Engineer: The target is an autophagy-related protein from Pentapetalae, possibly one domain of it: MQVIVEKAERSDIPDIDKKKYLVPADLTVGQFVYVVRKRIKLSAEKAIFVFVKNTLPPTAALMSAIYEENKDEDGFLYMTYSGENTFGSPSLQA

The starting design is a 65-residue minibinder: PNEFLSEEDRRRLLIRIKRFFREMLAYNVDGESFARIVEEVQRAESVEEIYAILDKEEYEIVMPP

In silico complex, binder last:
């Protein structure tokens, strides 16, 4: 699966040095978030949020499921990372 | 790393990376350009060649354990 990871426009989180990822089918969203965290070399005390179409996917979901449901016409899944949950968490709206 | 991998460990890593790319081809149904990258990886004779291919194509691989 081909995934593109981009920084959210108003986040001050560090830029990622590699934006295109080849991801195995059995990787979870949570495992992928850990990979992104390592690539941006984020300090352990700082949070990261990784979004698909402005929605925070469940950490236990498989990347293959997210990919099939959300892939773009060009064959890439686009994800956005931010140091803030600026897109509104469902739990915060409750 | 500051320590060299043994020739055996490098060969094992090369085999793992080649397998990973073959498996990814099954998932990338849209990618004639991805098939080209897989062919380049299969022809590579060292891990260094594979990482050079990845850098040229601007890909990062996330390998399963």
């Amino acid at each position: 699966m081909q995934v593109i990871v981009e920084k959210a426009e108003r986040s001050d989180i560090p830029d990622i040095d590699k934006k295109k990822y080849l991801v195995p089918a059995d990787l979870t969203v949570g495992q992928f978030v850990y990979v992104v965290r390592k690539r941006i070399k984020l300090s352990a005390e700082k949070a990261i949020f990784v979004f698909v179409k402005n929605t925070l996917p469940p950490t236990a979901a498989l990347m293959s499921a997210i990919y099939e449901e959300n892939k773009d016409e060009d064959g890439f899944l686009y994800m956005t990372y931010s140091g803030e949950n600026t897109f509104g968490s469902p739990s915060l709206q409750a | 790393p500051n320590e060299f991998l043994s020739e055996e460990d490098r060969r094992r890593l090369l085999i793992r990376i080649k397998r990973f790319f073959r498996e990814m081809l099954a998932y990338n149904v849209d990618g004639e350009s991805f098939a080209r990258i897989v062919e380049e990886v299969q022809r590579a004779e060292s891990v260094e060649e594979i990482y050079a291919i990845l850098d040229k194509e601007e890909y990062e691989i996330v390998m399963p354990p």

Where does it sit?

Analyst: A short binder strand pairs with the target strand carrying K20, Y21, L22 and V23. Binder helices cover target L22 and reach toward target M1 and Q2, while acidic binder residues meet target K18 and R39. All structures and binding effects here come from computation, with no experimental measurements.

Engineer: Call the best design so far the parent. The first trial is M24I+V62I+P64L. Binder M24 touches target V23, V62 pairs with target L22 and touches target P24, L27 and V35, and P64 rests on target P24. What happens?

Analyst: Predicted binding is improved, and this becomes the parent. Binder I24 packs on target L22, and L64 on target D26 and L27. Binder I62 keeps the backbone pairing and contacts target Y21, L27, F32 and V35. Its extra carbon may fill that hydrophobic patch better, though no substitution is isolated.

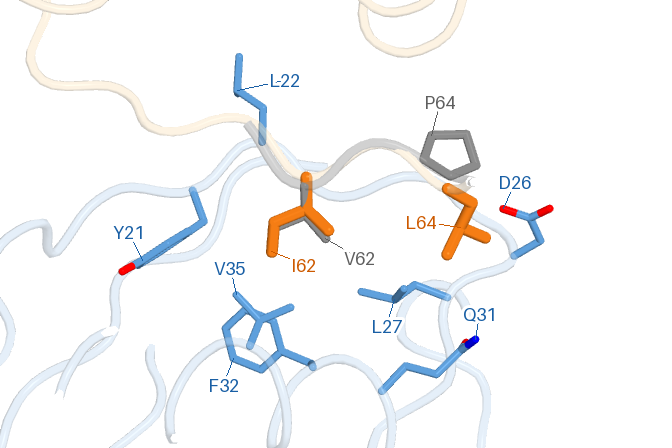
V62I+P64L near target Y21, L27, F32 and V35, with old side chains gray, new ones orange and target residues blue. Throughout, dashed lines are the polar contacts of just the one model drawn; only those that persist from model to model count as bonds in the text.

Engineer: What about E57L+L64E? Binder E57 makes a backbone hydrogen bond to target K20, and L64 lies against target D26 and L27.

Analyst: Predicted binding is about the same, so the parent stays. The backbone bond survives. Binder E64 finds no stable partner, while P65 settles on target L27 and Q31, perhaps compensating.

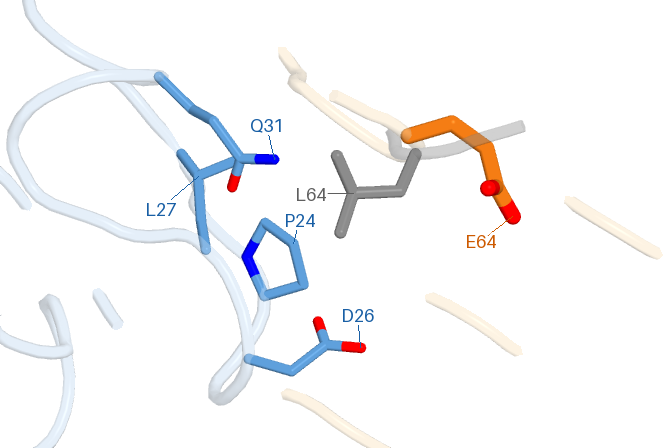
L64E beside target P24, D26, L27 and Q31.

Engineer: And E60V? Binder E60 pairs with the backbone of target K20 and L22, touches target K18 and Y21, and forms a salt bridge with target R39.

Analyst: There is no clear predicted change, and it is not kept. Valine loses the salt bridge but retains the pairing and packing, so the charge seems dispensable.

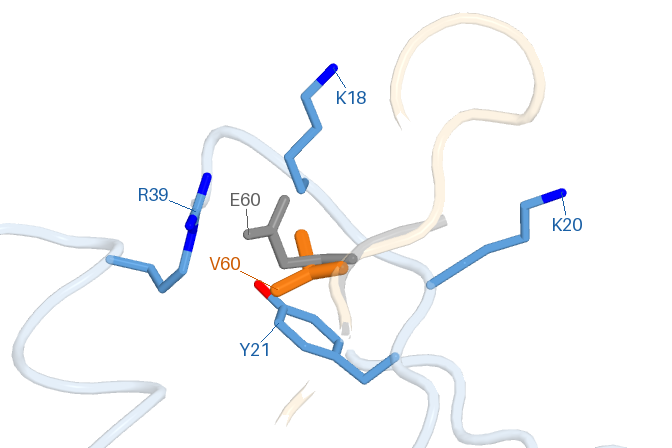
E60V among target K18, K20, Y21 and R39.

Engineer: Next is Y27M+F34A+E58K. Binder Y27 touches target M1, A25, S64, Y67 and E68, hydrogen bonding to E68 and the S64 backbone. Binder F34 packs on target L22, and E58 grazes target K20.

Analyst: The predicted loss is large, with no reliable placement of the binder. Removing two aromatic rings and putting a positive charge near a target lysine could each contribute.

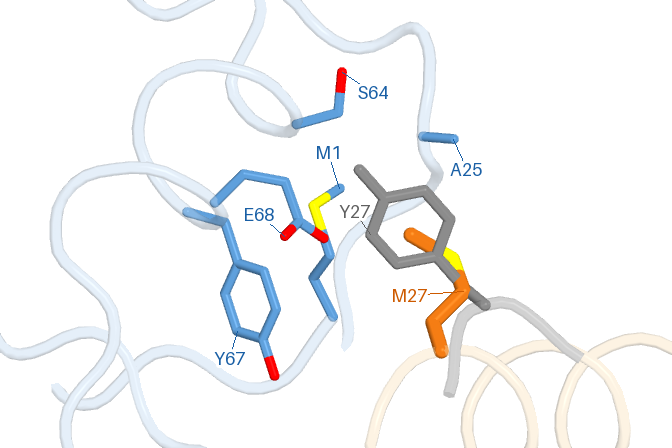
Y27M near target M1, A25, S64, Y67 and E68.

Engineer: How does F20M+E60V+I61L fare? Binder F20 covers target L22, V23 and P24, E60 has its pairing and salt bridge, and I61 touches target L22.

Analyst: Predicted binding is essentially unchanged, and the parent stands. Binder M20 reaches only target P24, V60 stays paired and packs on target R39, and L61 touches target L22. These hydrophobic replacements seem tolerable together.

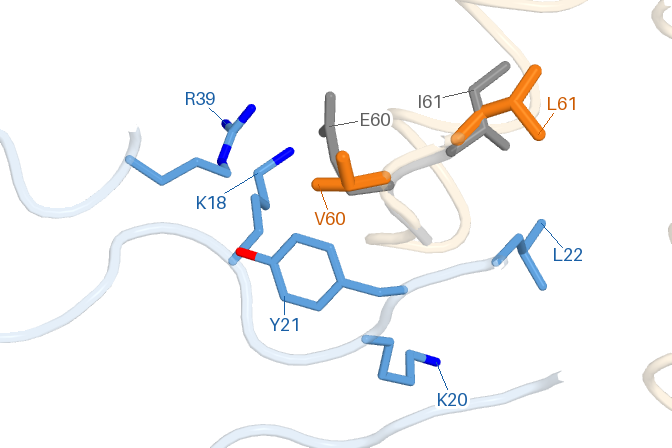
E60V+I61L beside target K18, K20, Y21, L22 and R39.

Engineer: Consider E60V+L64P+P65Q. Binder E60 bridges to target R39, L64 touches target D26 and L27, and P65 has no lasting contact.

Analyst: This gives a predicted gain, and all three carry forward. Binder V60 packs on target K18, Y21 and R39, P64 returns to target P24, and Q65 stays free. E60V alone was neutral, so the tail or the combination probably matters, but the contacts do not show how.

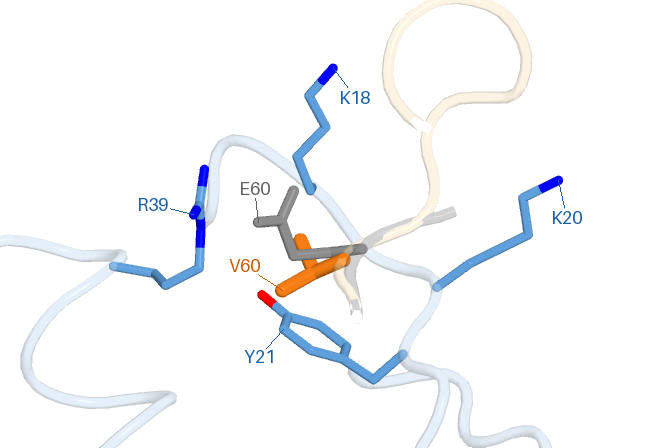
E60V with target K18, K20, Y21 and R39.

Engineer: What of Y27D+Y59Q+V60E? Binder Y27 now rests on target Y67. Y59 hydrogen bonds to target Q2 and packs on target Q2, K20 and L22, while V60 holds the strand pairing.

Analyst: The set is expected to hurt badly, and no dependable complex emerges. Glutamate at 60 served in earlier parents, so losing one or both tyrosines is the likelier cause.

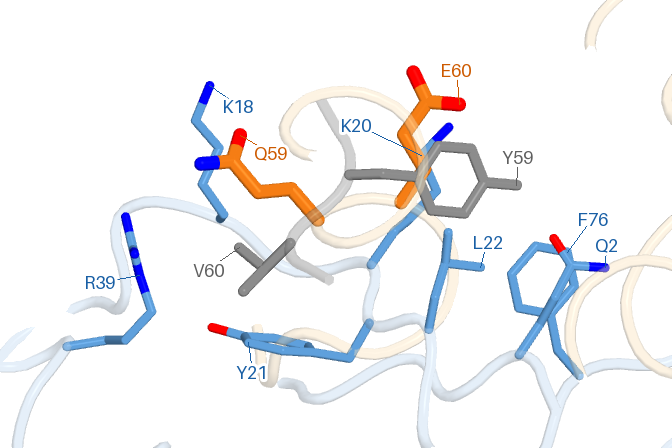
V60E+Y59Q overlaid on the parent's pose, near target Q2, K20, L22 and R39.

Engineer: And F34N? Binder F34 lies against target Q2 and L22.

Analyst: Predicted binding is reduced. Binder N34 hydrogen bonds to target Q2 but leaves target L22, and binder Y59 loses its own bond to Q2. A small polar group apparently cannot replace the ring's hydrophobic cover.

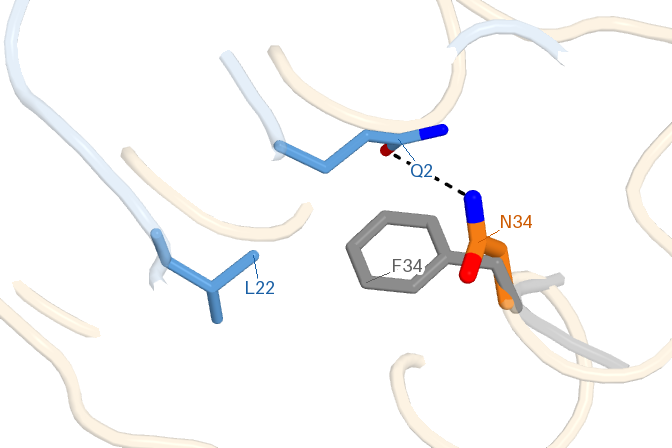
F34N beside target Q2 and L22.

Engineer: Now Y27Q+N28S. Binder Y27 touches target Y67, and N28 just brushes target G75.

Analyst: The pair is expected to help, giving a new parent. Binder Q27 hydrogen bonds to the backbone of target M1, S28 grazes target Q2, and Y59 gains contact with target F76. A flexible amide may suit the target's N-terminus, though either substitution could be responsible.

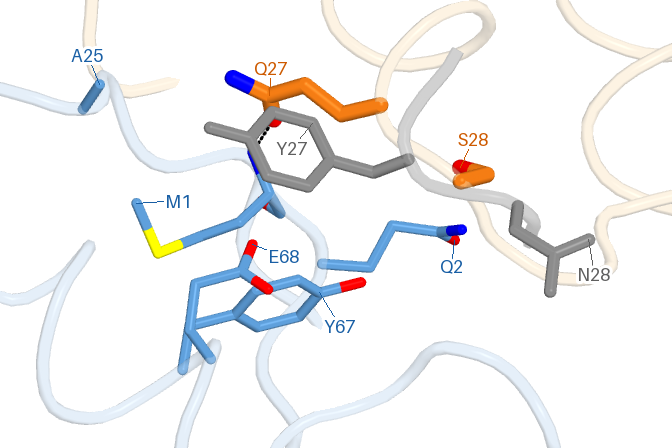
Y27Q+N28S near target M1, Q2 and Y67.

Engineer: What does Y59D do? Binder Y59 hydrogen bonds to target Q2 and packs on target K20, L22 and F76.

Analyst: It brings a large predicted loss by itself, leaving the binder's position uncertain. Tyrosine offers both a broad packing surface and a hydroxyl. Aspartate probably lacks the reach, and puts charge beside hydrophobic groups.

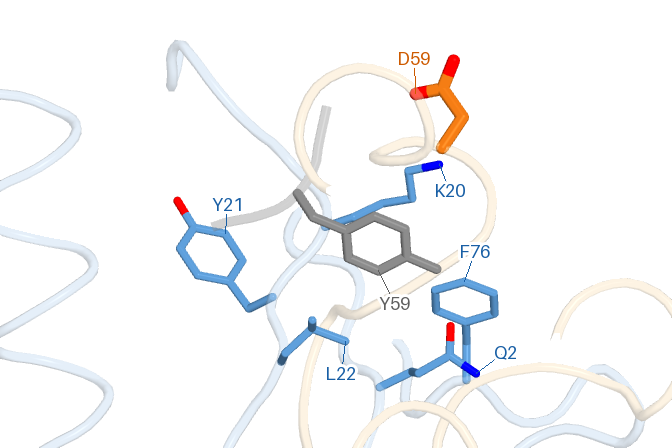
Y59D overlaid on the parent's pose, among target Q2, K20, L22 and F76.

Engineer: And I61L? Binder I61 is only lightly in contact with target L22.

Analyst: Predicted binding holds level, and isoleucine stays. Leucine does pack on target L22, but that extra contact seems to add little.

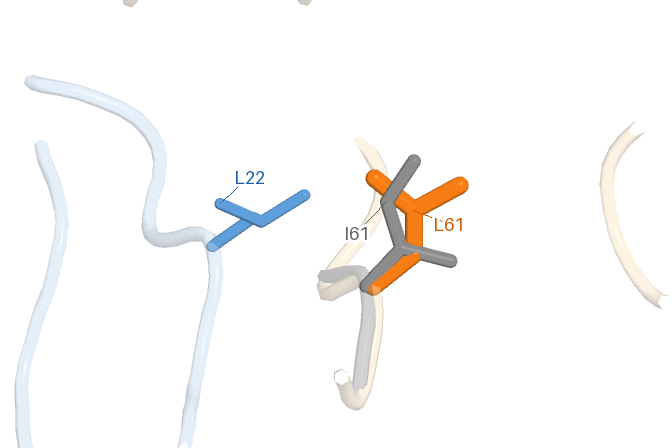
I61L next to target L22.

Engineer: Take D30S+I61V. Binder D30 skims target E73 and D74, and I61 skims target L22.

Analyst: This is a predicted loss. Binder S30 has no steady partner and V61 packs on target L22, while binder I24 loses target M1 and Y59 loses target F76. Either substitution might shift the binder's own packing, but the cause is unclear.

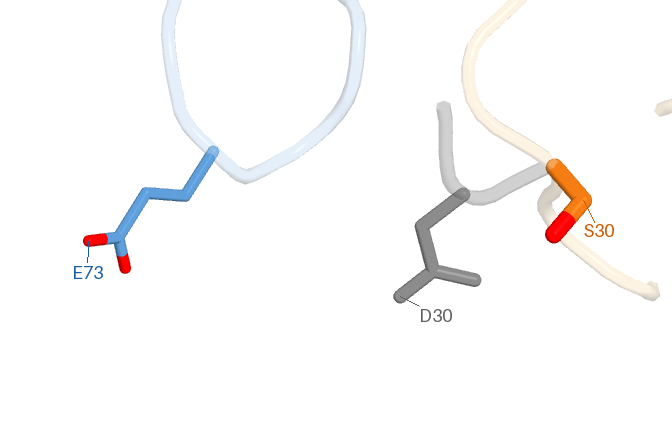
D30S near target E73.

Engineer: How about F20W+V60A+P64H? Binder F20 covers target L22, V23 and P24, V60 pairs with the strand and touches target K18 and Y21, and P64 meets target P24.

Analyst: Predicted binding is sharply reduced, without a trustworthy docked arrangement. Tryptophan may crowd the interface, and alanine favors strands less than valine does. The histidine's effect cannot be separated from theirs.

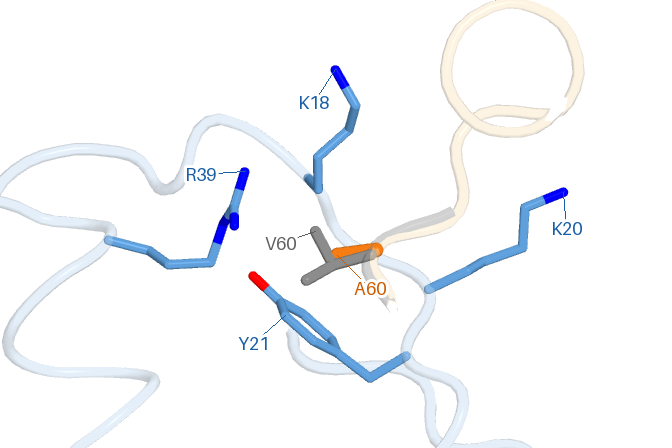
V60A beside target K18, K20, Y21 and R39.

Engineer: And V60I, at that same paired position against target K18 and Y21?

Analyst: It makes no appreciable predicted difference, so valine remains. Isoleucine keeps those contacts and adds target R39. With glutamate also tolerated, the backbone pairing probably matters more than the exact side chain.

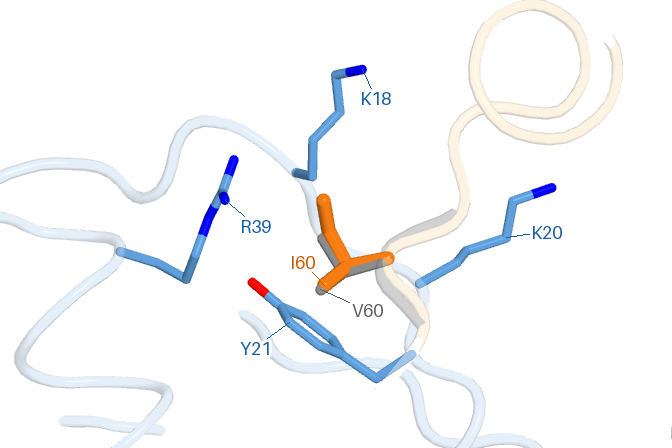
V60I among target K18, K20, Y21 and R39.

Engineer: Next is G31D+E57A. Binder G31 has no regular contact, and E57 bonds through its backbone to target K20.

Analyst: Predicted binding is improved, and both join the parent. Binder D31 hydrogen bonds to target Q2, and A57 preserves the backbone bond. The added bond is a plausible reason, although alanine may also favor the binder's helix.

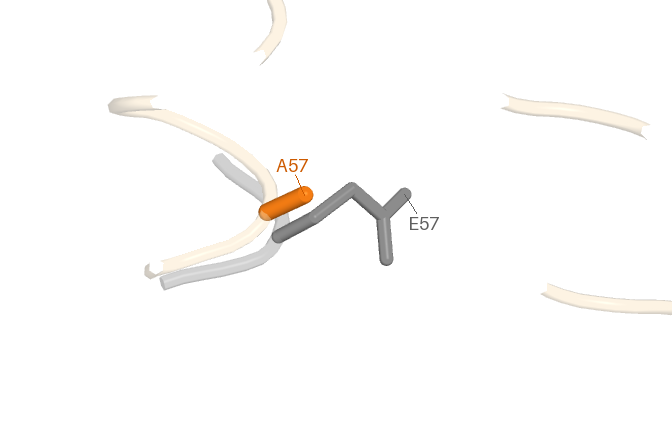
E57A, with no target residue close enough to draw.

Engineer: What follows from F20M+F34I? Binder F20 lies on target L22, V23 and P24, and F34 on target Q2 and L22.

Analyst: A large predicted loss follows. Binder M20 loses steady contact, and I34 retains only target L22. The pose shifts, with binder F21 leaving target L22, I24 and Q27 leaving target M1, and new backbone bonds forming to target K18. F20M was tolerated in another combination, so suspicion falls on F34I or on removing both rings together.

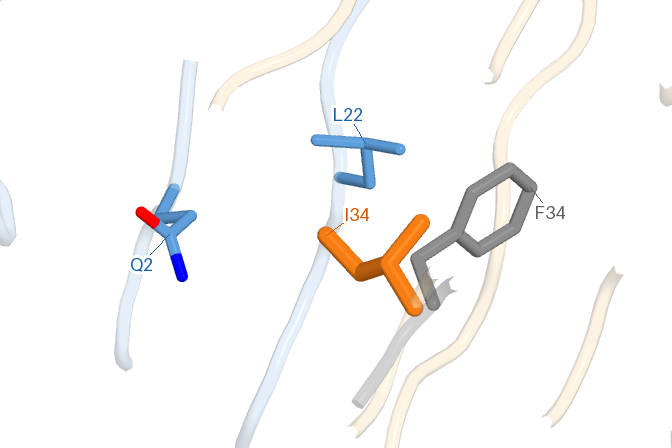
F34I near target Q2 and L22, with the parent overlaid on the variant's pose.

Engineer: Then I24L+S28P? Binder I24 packs on target M1, Q2 and L22, and S28 now hydrogen bonds to target Q2.

Analyst: These are expected to hurt considerably. Binder L24 keeps only target L22, P28 has no stable partner, and binder D31, F34 and Y59 lose interactions with target Q2. Proline cannot donate a hydrogen bond and may distort the loop, while leucine's different branching could also disturb that cluster.

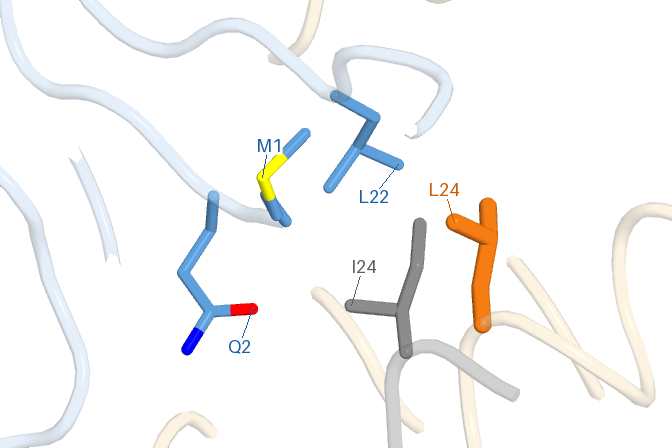
I24L beside target M1, Q2 and L22.

Engineer: What about I17V? Binder I17 sits in the first helix without consistent target contact.

Analyst: It yields a predicted gain and is carried forward. Valine has no steady contact either, but binder V29 now packs on target D74 and G75, and E58 on target K18. The effect is presumably indirect, perhaps through helix packing.

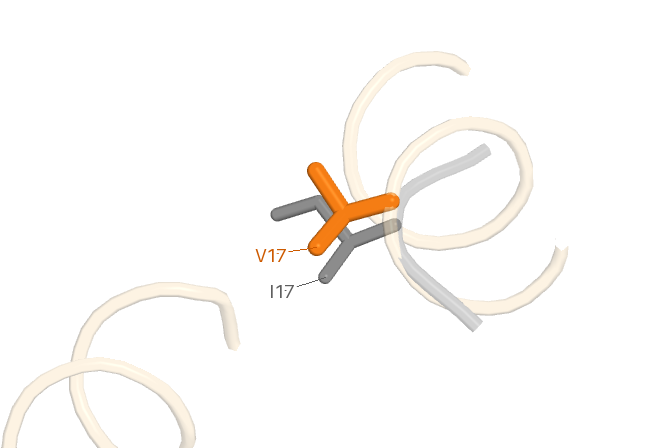
I17V, with no target residue within drawing range.

Engineer: And F21L+Y59M+I61K? Binder F21 packs on target L22, Y59 bonds to target Q2 and covers target K20 and L22, and I61 grazes target L22.

Analyst: Predicted binding falls steeply, with no convincing pose. Two rings leave the area around target L22 and a charge arrives. That fits the result for Y59D, but no single substitution can be blamed.

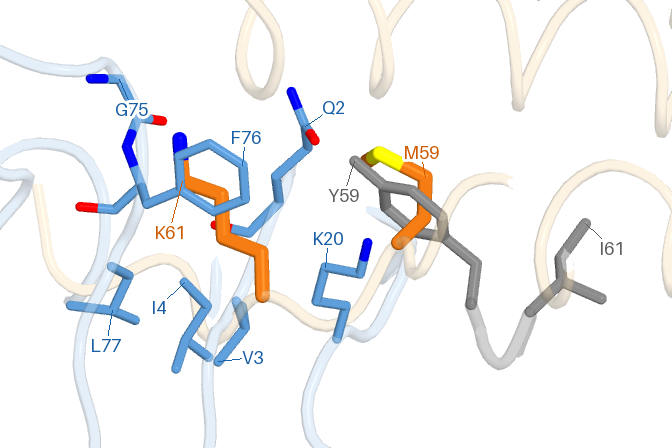
Y59M+I61K overlaid on the parent's pose, near target Q2, K20, G75 and F76.

Engineer: Which design comes out best overall?

Analyst: The parent carrying I17V+M24I+Y27Q+N28S+G31D+E57A+E60V+V62I+P65Q has a confidently modelled interface and far better predicted binding than the start. Its sequence is: PNEFLSEEDRRRLLIRVKRFFREILAQSVDDESFARIVEEVQRAESVEEIYAILDKAEYVIIMPQ

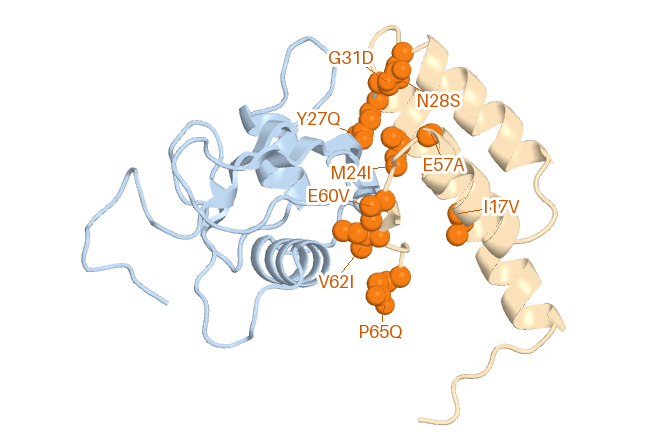
The final complex, with the target pale blue, the binder pale orange and side chains that differ from the start as orange spheres.

Engineer: So what does this target want from a binder?

Analyst: The predictions favor a strand paired with target K20 and L22 through binder positions 60 and 62. Valine, isoleucine or glutamate serves at 60, and isoleucine at 62 reaches the hydrophobic patch of target P24, L27, F32 and V35.

They also favor hydrophobic cover over target L22 from binder F20, F21, I24, F34 and Y59, with the clearest evidence for the rings at 34 and 59. Nearby, polar groups suit the target's N-terminus: binder Q27 bonds to the target M1 backbone, and binder D31 and Y59 to target Q2. Binder D55 supplies a salt bridge to target K18, whereas the one to target R39 appears optional.

The predictions argue against small polar replacements at binder 34 or 59, and against stripping several aromatic rings at once. Proline at 28, tryptophan at 20, alanine at 60 and lysine at 61 deserve caution, though each appears only in combinations.